# A small binder against a proline loop and its neighbouring helices

A proline in a loop near the target's N-terminus marked the site, offering a nonpolar ring and a backbone carbonyl among helices rich in charged side chains. The target was the methylated-DNA--protein-cysteine methyltransferase of Candidatus Saccharibacteria, and the binder was a 78-residue miniprotein. All structures were models, and the effect of each change on binding was computed rather than measured.

Target sequence: MTTIYTASYDSPLGLIHLAGDEQGLIGLWFKGQKYDQDLPPGFSLVVNDQLDVFQQANRWLDIYFSGREPGFTLALSMIGTDFQLEVWRALLGIPYGQLASYREIACRVGNPGALRATAHAISRNRISIIIPCHRVISSNYKLTGYAGGIERKRALLRLERSLDLIDD

Starting binder: MSEDVKKYFEELKKFAEEFKKKYPDLKPRFENLKLRERPYIIYAWLRVDKADGGYFWLAVRFDKETNELIAIPVPKPD

Backbone model:
Amino acid sequence: MTTIYTASYDSPLGLIHLAGDEQGLIGLWFKGQKYDQDLPPGFSLVVNDQLDVFQQANRWLDIYFSGREPGFTLALSMIGTDFQLEVWRALLGIPYGQLASYREIACRVGNPGALRATAHAISRNRISIIIPCHRVISSNYKLTGYAGGIERKRALLRLERSLDLIDD
Amino acid sequence: MSEDVKKYFEELKKFAEEFKKKYPDLKPRFENLKLRERPYIIYAWLRVDKADGGYFWLAVRFDKETNELIAIPVPKPD
């Protein structure tokens, strides 16, 4: 039985649930979001906010919510299907303050015809904010759905000063 | 009171003056702000009342490294 550790972070956009192991961060969810704490079966969950990954995540989130891009990266321990991992890695390539379309992400994973599957994998992102699914928009630059809610997506884009790029 | 909290209130005063000048019809409720201090950020939720009876929330955040205070609209806090 593999152990996953959990912790919380109080953010300006609401409570955040964190999950991680000694290899890195596994999850970051807004409380009550779609797929909140959605992990595969077979893990033992233990509350432990002492892990270095949570201390580093706390620092990263403090800086991010202050309105700047953090100057370091977090170790991630991503759990997903091979396709989900490809999509989530492609999302990591969207720079802070920039946007990408669902079609661009589908192209990056080598399957431009898999738009719906790509969008579904994006919606199942387990590490909100750090894997920046909030930076993905429709190809006509319209704000679309977000597992954390559309108003949180809007706030994140405003924080990153990229909301003006959206035709809304 | 910590030095960072003092700086927060100094910047909040500047924000309040600029906000009143730019948005004279909005009524931010600065009384009884509950500060949330963390190692790198201080923030609070500020309720802003509109003349028509509506309201919205701002997250008023202070970067302890740069000493910048920025406010953004946010969903209603729980």

The binder presented its strands and loops to that proline, the target's Pro12, and to the target's helices around Asp62 and Arg158. Every change below was made in the binder, and each variant was compared with its parent, the best design up to that point.

## The rim at Glu151 and Arg152

Pro75→Thr replaced a loop proline that lay against the target's Glu151 and Arg152. Computed binding went down sharply, and the variant could not be placed reliably on the target. Proline restricts the backbone, so it may have held this loop in position as well as supplying a packing surface.

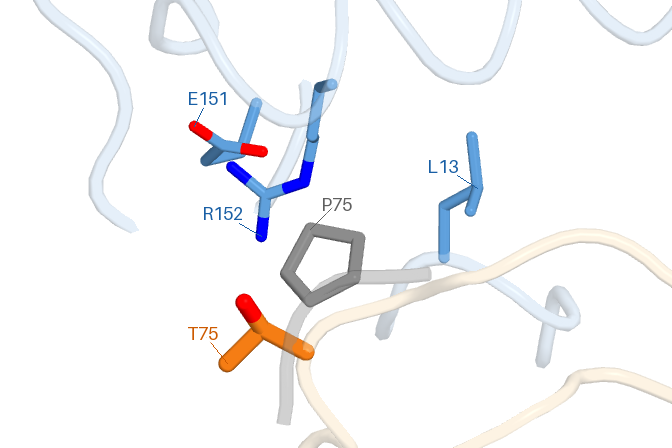
Pro75→Thr beside the target's Leu13, Glu151 and Arg152, with the old side chain gray, the new one orange and target residues blue. Each close-up shows one of several predicted models, with close polar atoms joined by dashes; a bond that most other predictions lack is treated as absent in the text.

## The surface from Asp62 to Arg68

Ile41→Asn altered a second-strand residue that rested on the target's Asp62, Phe65 and Ser66. The change was predicted to be very harmful, leaving no dependable model of the complex. A polar amide was probably a poor cover for the phenylalanine, and asparagine also suits a strand less well than isoleucine does.

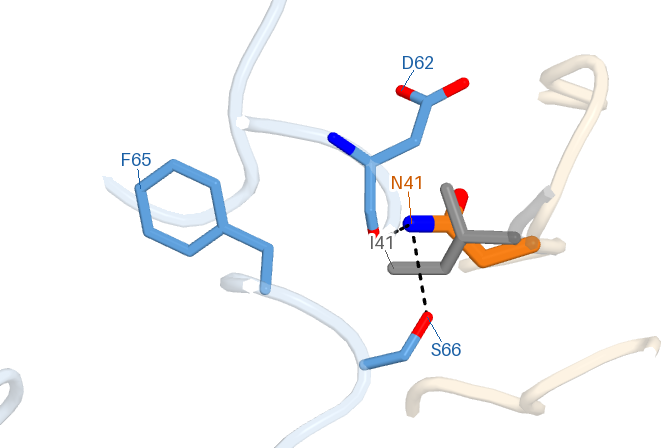
Ile41→Asn with the target's Asp62, Phe65 and Ser66.

Asp63→Glu lengthened a third-strand side chain that hydrogen-bonded to the target's Ser66 and formed a salt bridge with its Arg68. Computed binding fell a long way, and the binder's position became uncertain. Since the charge was unchanged, the likely problem was reach: an extra methylene could carry the carboxylate past the spot where it met both partners.

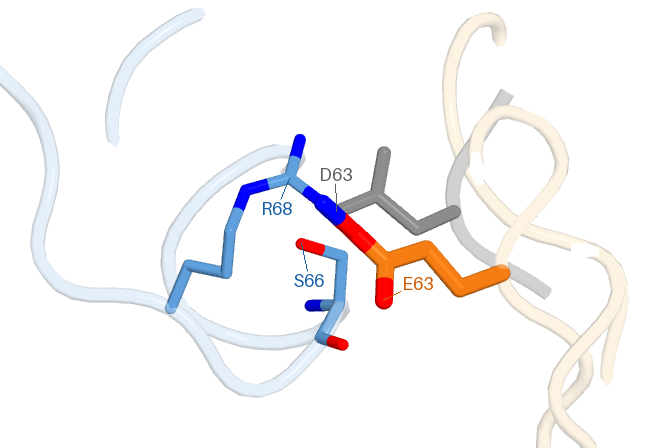
Asp63→Glu with the target's Ser66 and Arg68.

Pro39→Asp changed a loop residue that only grazed the target's Asp62. This was predicted to be severely harmful, and no convincing complex emerged. So slight a contact hardly explained the loss. The proline may have shaped the loop, and a new carboxylate near Asp62 could have added repulsion.

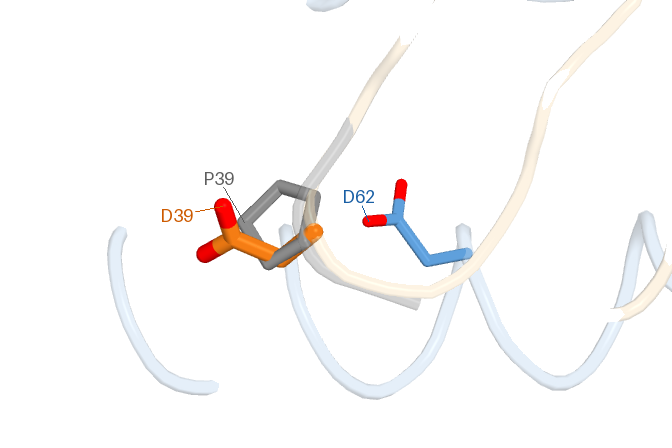
Pro39→Asp near the target's Asp62.

Arg38→Asn shortened a first-strand residue that lay on the target's Tyr9 and formed a salt bridge with its Asp62. Computed binding went up, and the variant became the parent. Asn38 hydrogen-bonded to Asp62, while the binder's Pro39, Tyr40 and Arg61 gained packing on the target's Asp62, Ser66 and Pro12, respectively. Tyr40 lost its backbone hydrogen bond to Asp62 and its packing on the target's Arg59, and Ile41 drew away from Asp62. The gain may have come from this resettling more than from the amide itself.

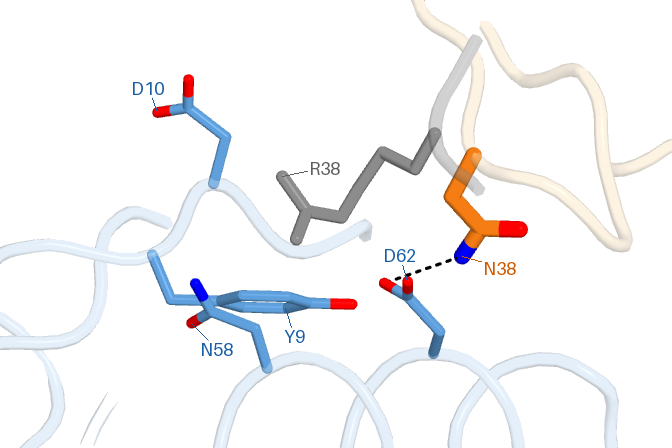
Arg38→Asn among the target's Tyr9, Asp10, Asn58 and Asp62.

## The Pro12 loop and its flanks

Tyr43→Asp, Pro73→Ala and Val74→Leu came together. Tyr43 had covered the target's Ser11 and Pro12 and hydrogen-bonded to its Asp10 backbone, Pro73 had brushed its Ala155 and Arg158, and Val74 had rested on its Leu13. The combination was predicted to be strongly harmful and gave no trustworthy binding geometry. Trading an aromatic ring for a carboxylate beside Pro12 was a plausible cause, although no change was tested alone.

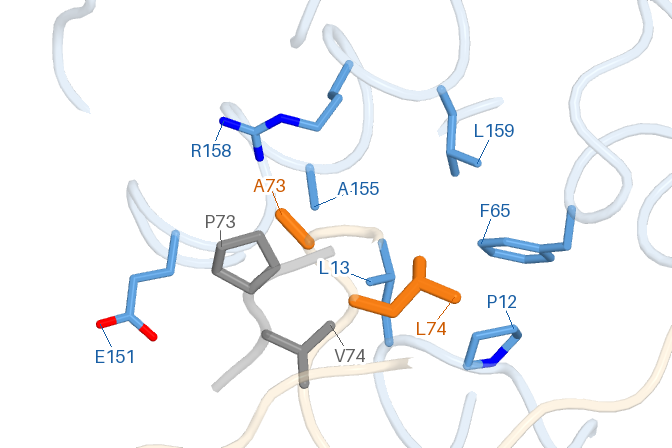
Val74→Leu and Pro73→Ala, laid onto the parent's pose, with target residues including Leu13, Ala155 and Arg158.

Tyr40→Leu replaced a loop aromatic that sat across the target's Asp62, Ile63 and Ser66. It was predicted to be harmless but no advance, so the parent stayed. Leucine reached the same residues, though the binder's Pro39 slipped off Asp62. Nonpolar bulk apparently sufficed here, without the ring or hydroxyl.

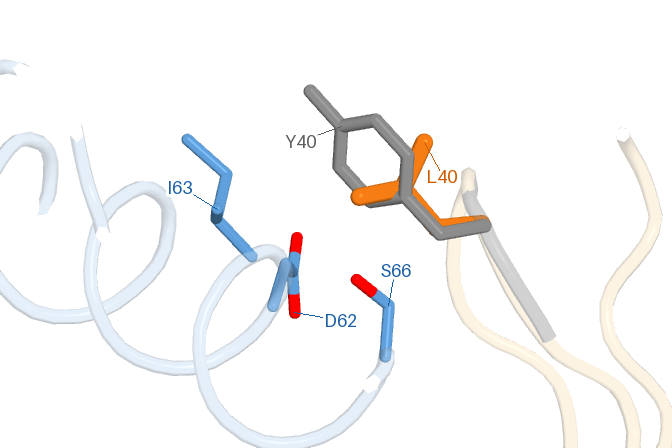
Tyr40→Leu over the target's Asp62, Ile63 and Ser66.

Pro39→Tyr, Val74→Ile and Pro75→Lys altered residues that met the target at Asp62, at Leu13, and at Glu151 and Arg152, respectively. Computed binding went down steeply, with no well-defined complex to inspect. Replacing either proline alone had already been costly, so their loss could account for this without implicating the isoleucine.

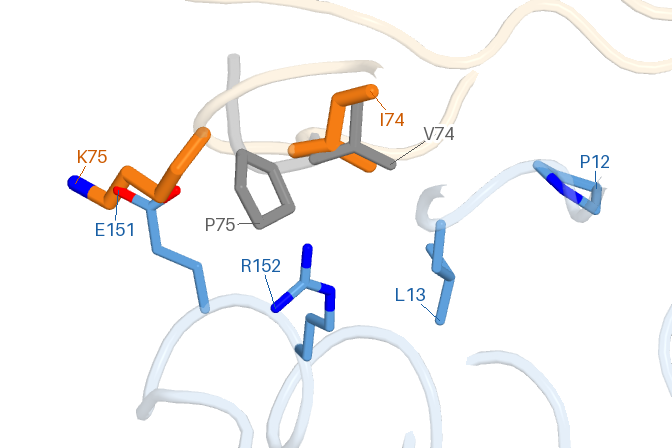
Pro75→Lys and Val74→Ile, superposed on the parent's pose, with the target's Pro12, Leu13, Glu151 and Arg152.

The next variant combined Ile41→Leu, Pro73→Leu and Val74→Ala. In the parent, Ile41 contacted the target's Ser66, Pro73 skimmed its Ala155 and Arg158, and Val74 touched its Leu13. The set was predicted to be very harmful, and its placement was unreliable. All the new residues were nonpolar, which suggested that shape or backbone preference mattered, but the blame could not be divided.

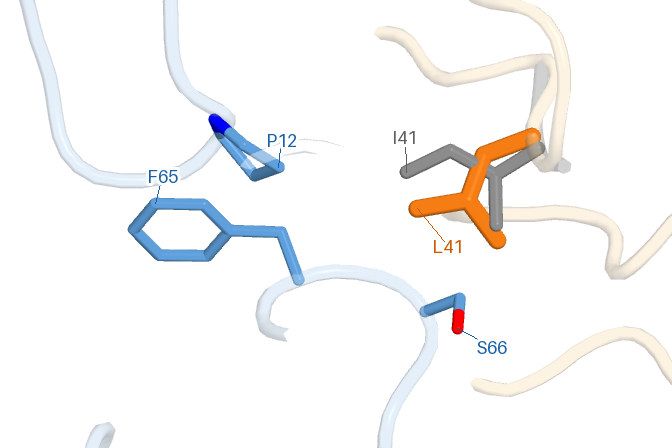
Ile41→Leu, laid onto the parent's pose, with the target's Pro12, Phe65 and Ser66.

Pro39→Asn put a neutral amide where the parent's proline lay against the target's Asp62. Computed binding went down. Asn39 made no lasting contact with the target, and a new salt bridge from the binder's Arg36 to the target's Asp10 did not compensate. Charge repulsion therefore could not be the whole story at position 39, and the proline's ring or rigidity probably counted too.

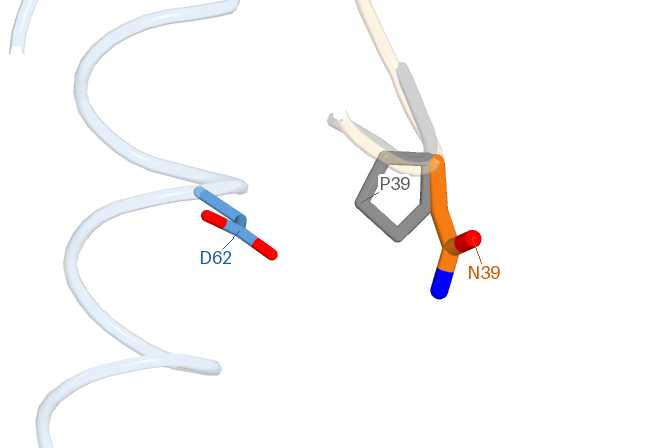
Pro39→Asn near the target's Asp62.

Tyr8→Phe, Tyr43→Trp and Arg61→Asn were made at once. Tyr8, in the binder's first helix, had no stable target contact. Tyr43 covered the target's Ser11 and Pro12 and bonded to its Asp10 backbone, while Arg61 touched its Pro12 and bonded to its Phe65 backbone. Together the changes were predicted to be helpful, and all were carried forward.

The binder shifted on the target. Trp43 spread over Asp10, Ser11 and Pro12 without the tyrosine's hydrogen bond, Asn61 kept the arginine's contacts, and Phe8 stayed out of the interface. The binder's Asn38 gained a hydrogen bond to the target's Tyr9, and Tyr40 left the target's Ile63 and Ser66 to regain Arg59 and its backbone bond to Asp62. A broad indole could suit the proline loop well, but its contribution was not isolated.

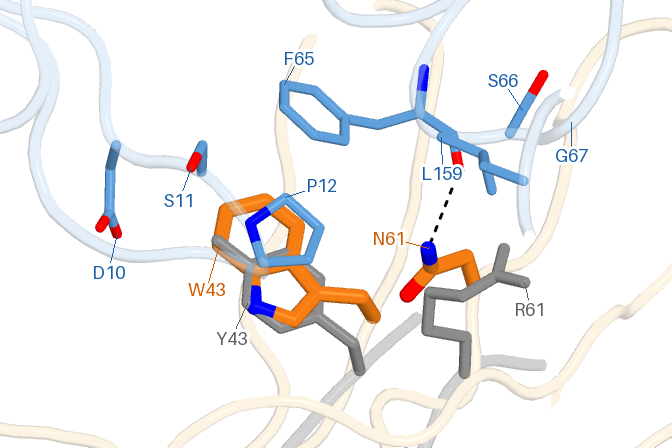
Arg61→Asn and Tyr43→Trp with target residues including Asp10, Ser11, Pro12 and Phe65.

## The Leu159 patch and the binder's helix

Ile72→Val trimmed a fourth-strand residue that leaned on the target's Leu159. Computed binding held about level, and the change was not kept. Valine touched the target's Ala155, Arg158 and Leu159, and the binder's Ile70 also reached Leu159. Either branched nonpolar side chain seemed adequate for this patch.

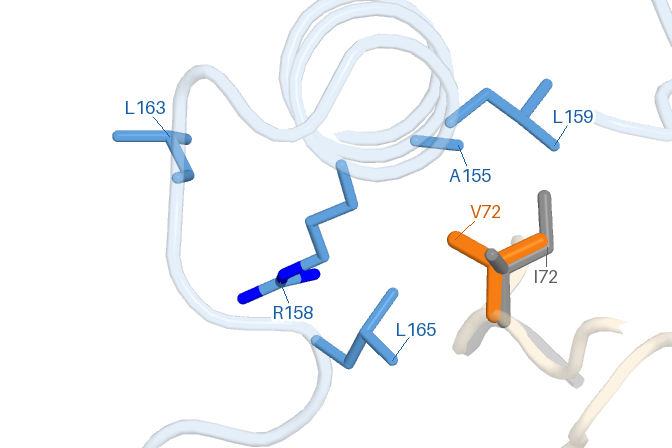
Ile72→Val with the target's Ala155, Arg158, Leu159, Leu163 and Leu165.

Phe15→Met changed a first-helix residue with no persistent target contact. The prediction was that it was harmless, and the parent was retained. Methionine made no steady contact either, as fitted an exchange of hydrophobic residues outside the interface.

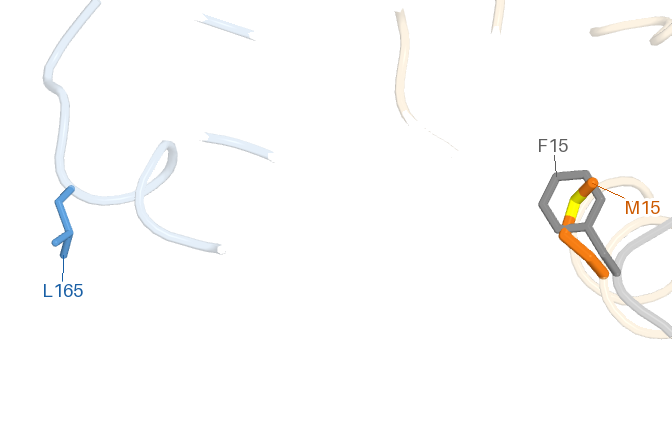
Phe15→Met, shown with the target's Leu165.

## Around Tyr9, Asp62 and Phe65

Ile41→Val, Asn61→Leu and Glu65→Tyr were combined. Ile41 had lain on the target's Asp62, Phe65 and Ser66, Asn61 had touched its Pro12 and bonded to its Phe65 backbone, and Glu65 had formed a salt bridge with its Arg68. Computed binding was essentially unchanged, so the parent stood.

In a shifted pose, Val41 touched only Ser66, Leu61 kept Pro12 but lost the hydrogen bond, and Tyr65 scarcely reached Arg68. The binder's Asn38 traded its bonds to the target's Tyr9 and Asp62 side chains for one to the Asp62 backbone, and Pro39 and Tyr40 gained packing on the target's Asp62 and Ile63. The lost polar links were apparently dispensable in this combination, though gains may have masked losses.

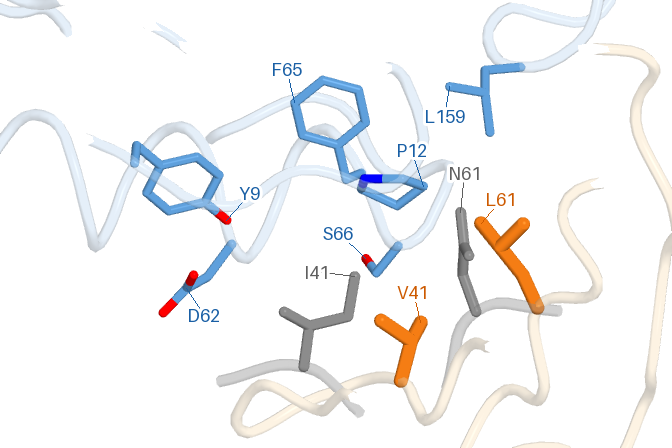
Ile41→Val and Asn61→Leu with target residues including Pro12, Asp62, Phe65 and Ser66.

Asn38→Arg restored the starting residue where asparagine had been hydrogen-bonding to the target's Tyr9, Asp62 and Asp10 backbone. It was predicted to be helpful and gave a new parent. Arginine again lay on Tyr9 and paired with Asp62, while the binder's Tyr40, Ile70 and Ile72 gained contacts with the target's Ile63, Leu159 and Ala155, respectively. The opposite swap had helped earlier, so the preference probably depended on the intervening changes and the pose they produced.

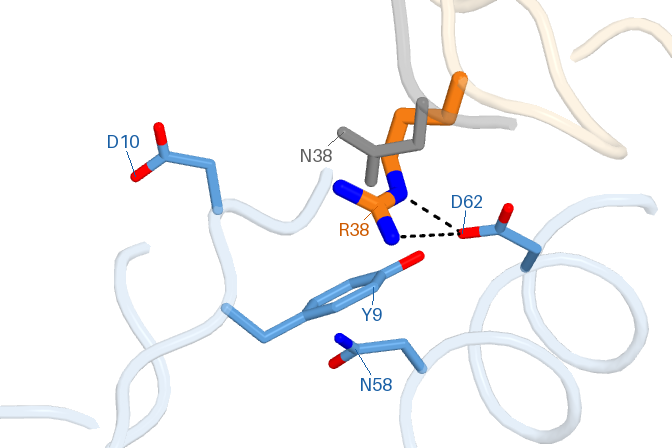
Asn38→Arg among the target's Tyr9, Asp10, Asn58 and Asp62.

## The third strand and the rim

Ala59→Leu, Phe62→Gly and Pro75→Asp formed one variant. Ala59 and Phe62 had only light contact with the target's Pro12 and Ser66, respectively, and Pro75 sat against its Glu151 and Arg152. Computed binding went down heavily, and the changes were dropped.

Leu59 settled on Pro12, Gly62 lost touch with the target, and Asp75 brought its negative charge close to Glu151. The binder's Trp43 and Ile70 gained contacts, but Arg38 left the target's Tyr9 and Tyr40 let go of its Asp62. Loss of the proline, charge repulsion and a strand loosened by glycine could each have contributed.

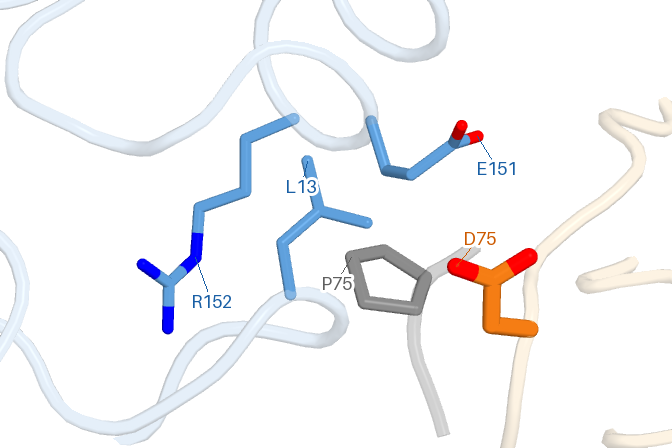
Pro75→Asp beside the target's Leu13, Glu151 and Arg152.

## The resulting interface

The best design was the Asn38→Arg variant, which differed from the start only by Tyr8→Phe, Tyr43→Trp and Arg61→Asn. Its predicted binding was far better than the starting design's, and its interface was modelled with confidence.

Final binder: MSEDVKKFFEELKKFAEEFKKKYPDLKPRFENLKLRERPYIIWAWLRVDKADGGYFWLAVNFDKETNELIAIPVPKPD

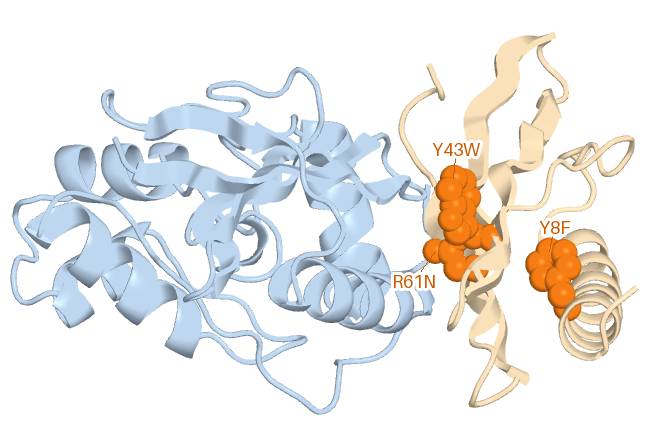
The whole final complex, with the target pale blue, the binder pale orange and side chains that differ from the start as orange spheres.

Around the target's Pro12, the predictions favored aromatic cover from the binder's Trp43 and Trp45, the latter never varied, with Asn61 alongside. Over the target's Asp62, Phe65 and Ser66, they favored a branched nonpolar residue at binder position 41 and nonpolar bulk at 40. Arg38 was preferred opposite the target's Asp62, but only in the later background. The short Asp63 suited the target's Ser66 and Arg68, whereas the salt bridge from the binder's Glu65 appeared less important. Isoleucine or valine at binder position 72 served the target's Leu159 patch, with Val74 resting on its Leu13.

The predictions also favored keeping the binder's Pro39 and Pro75, since every variant lacking either fared worse. They argued against a polar amide at position 41, a longer acid at 63, and carboxylates placed close to the target's Asp62 or Glu151.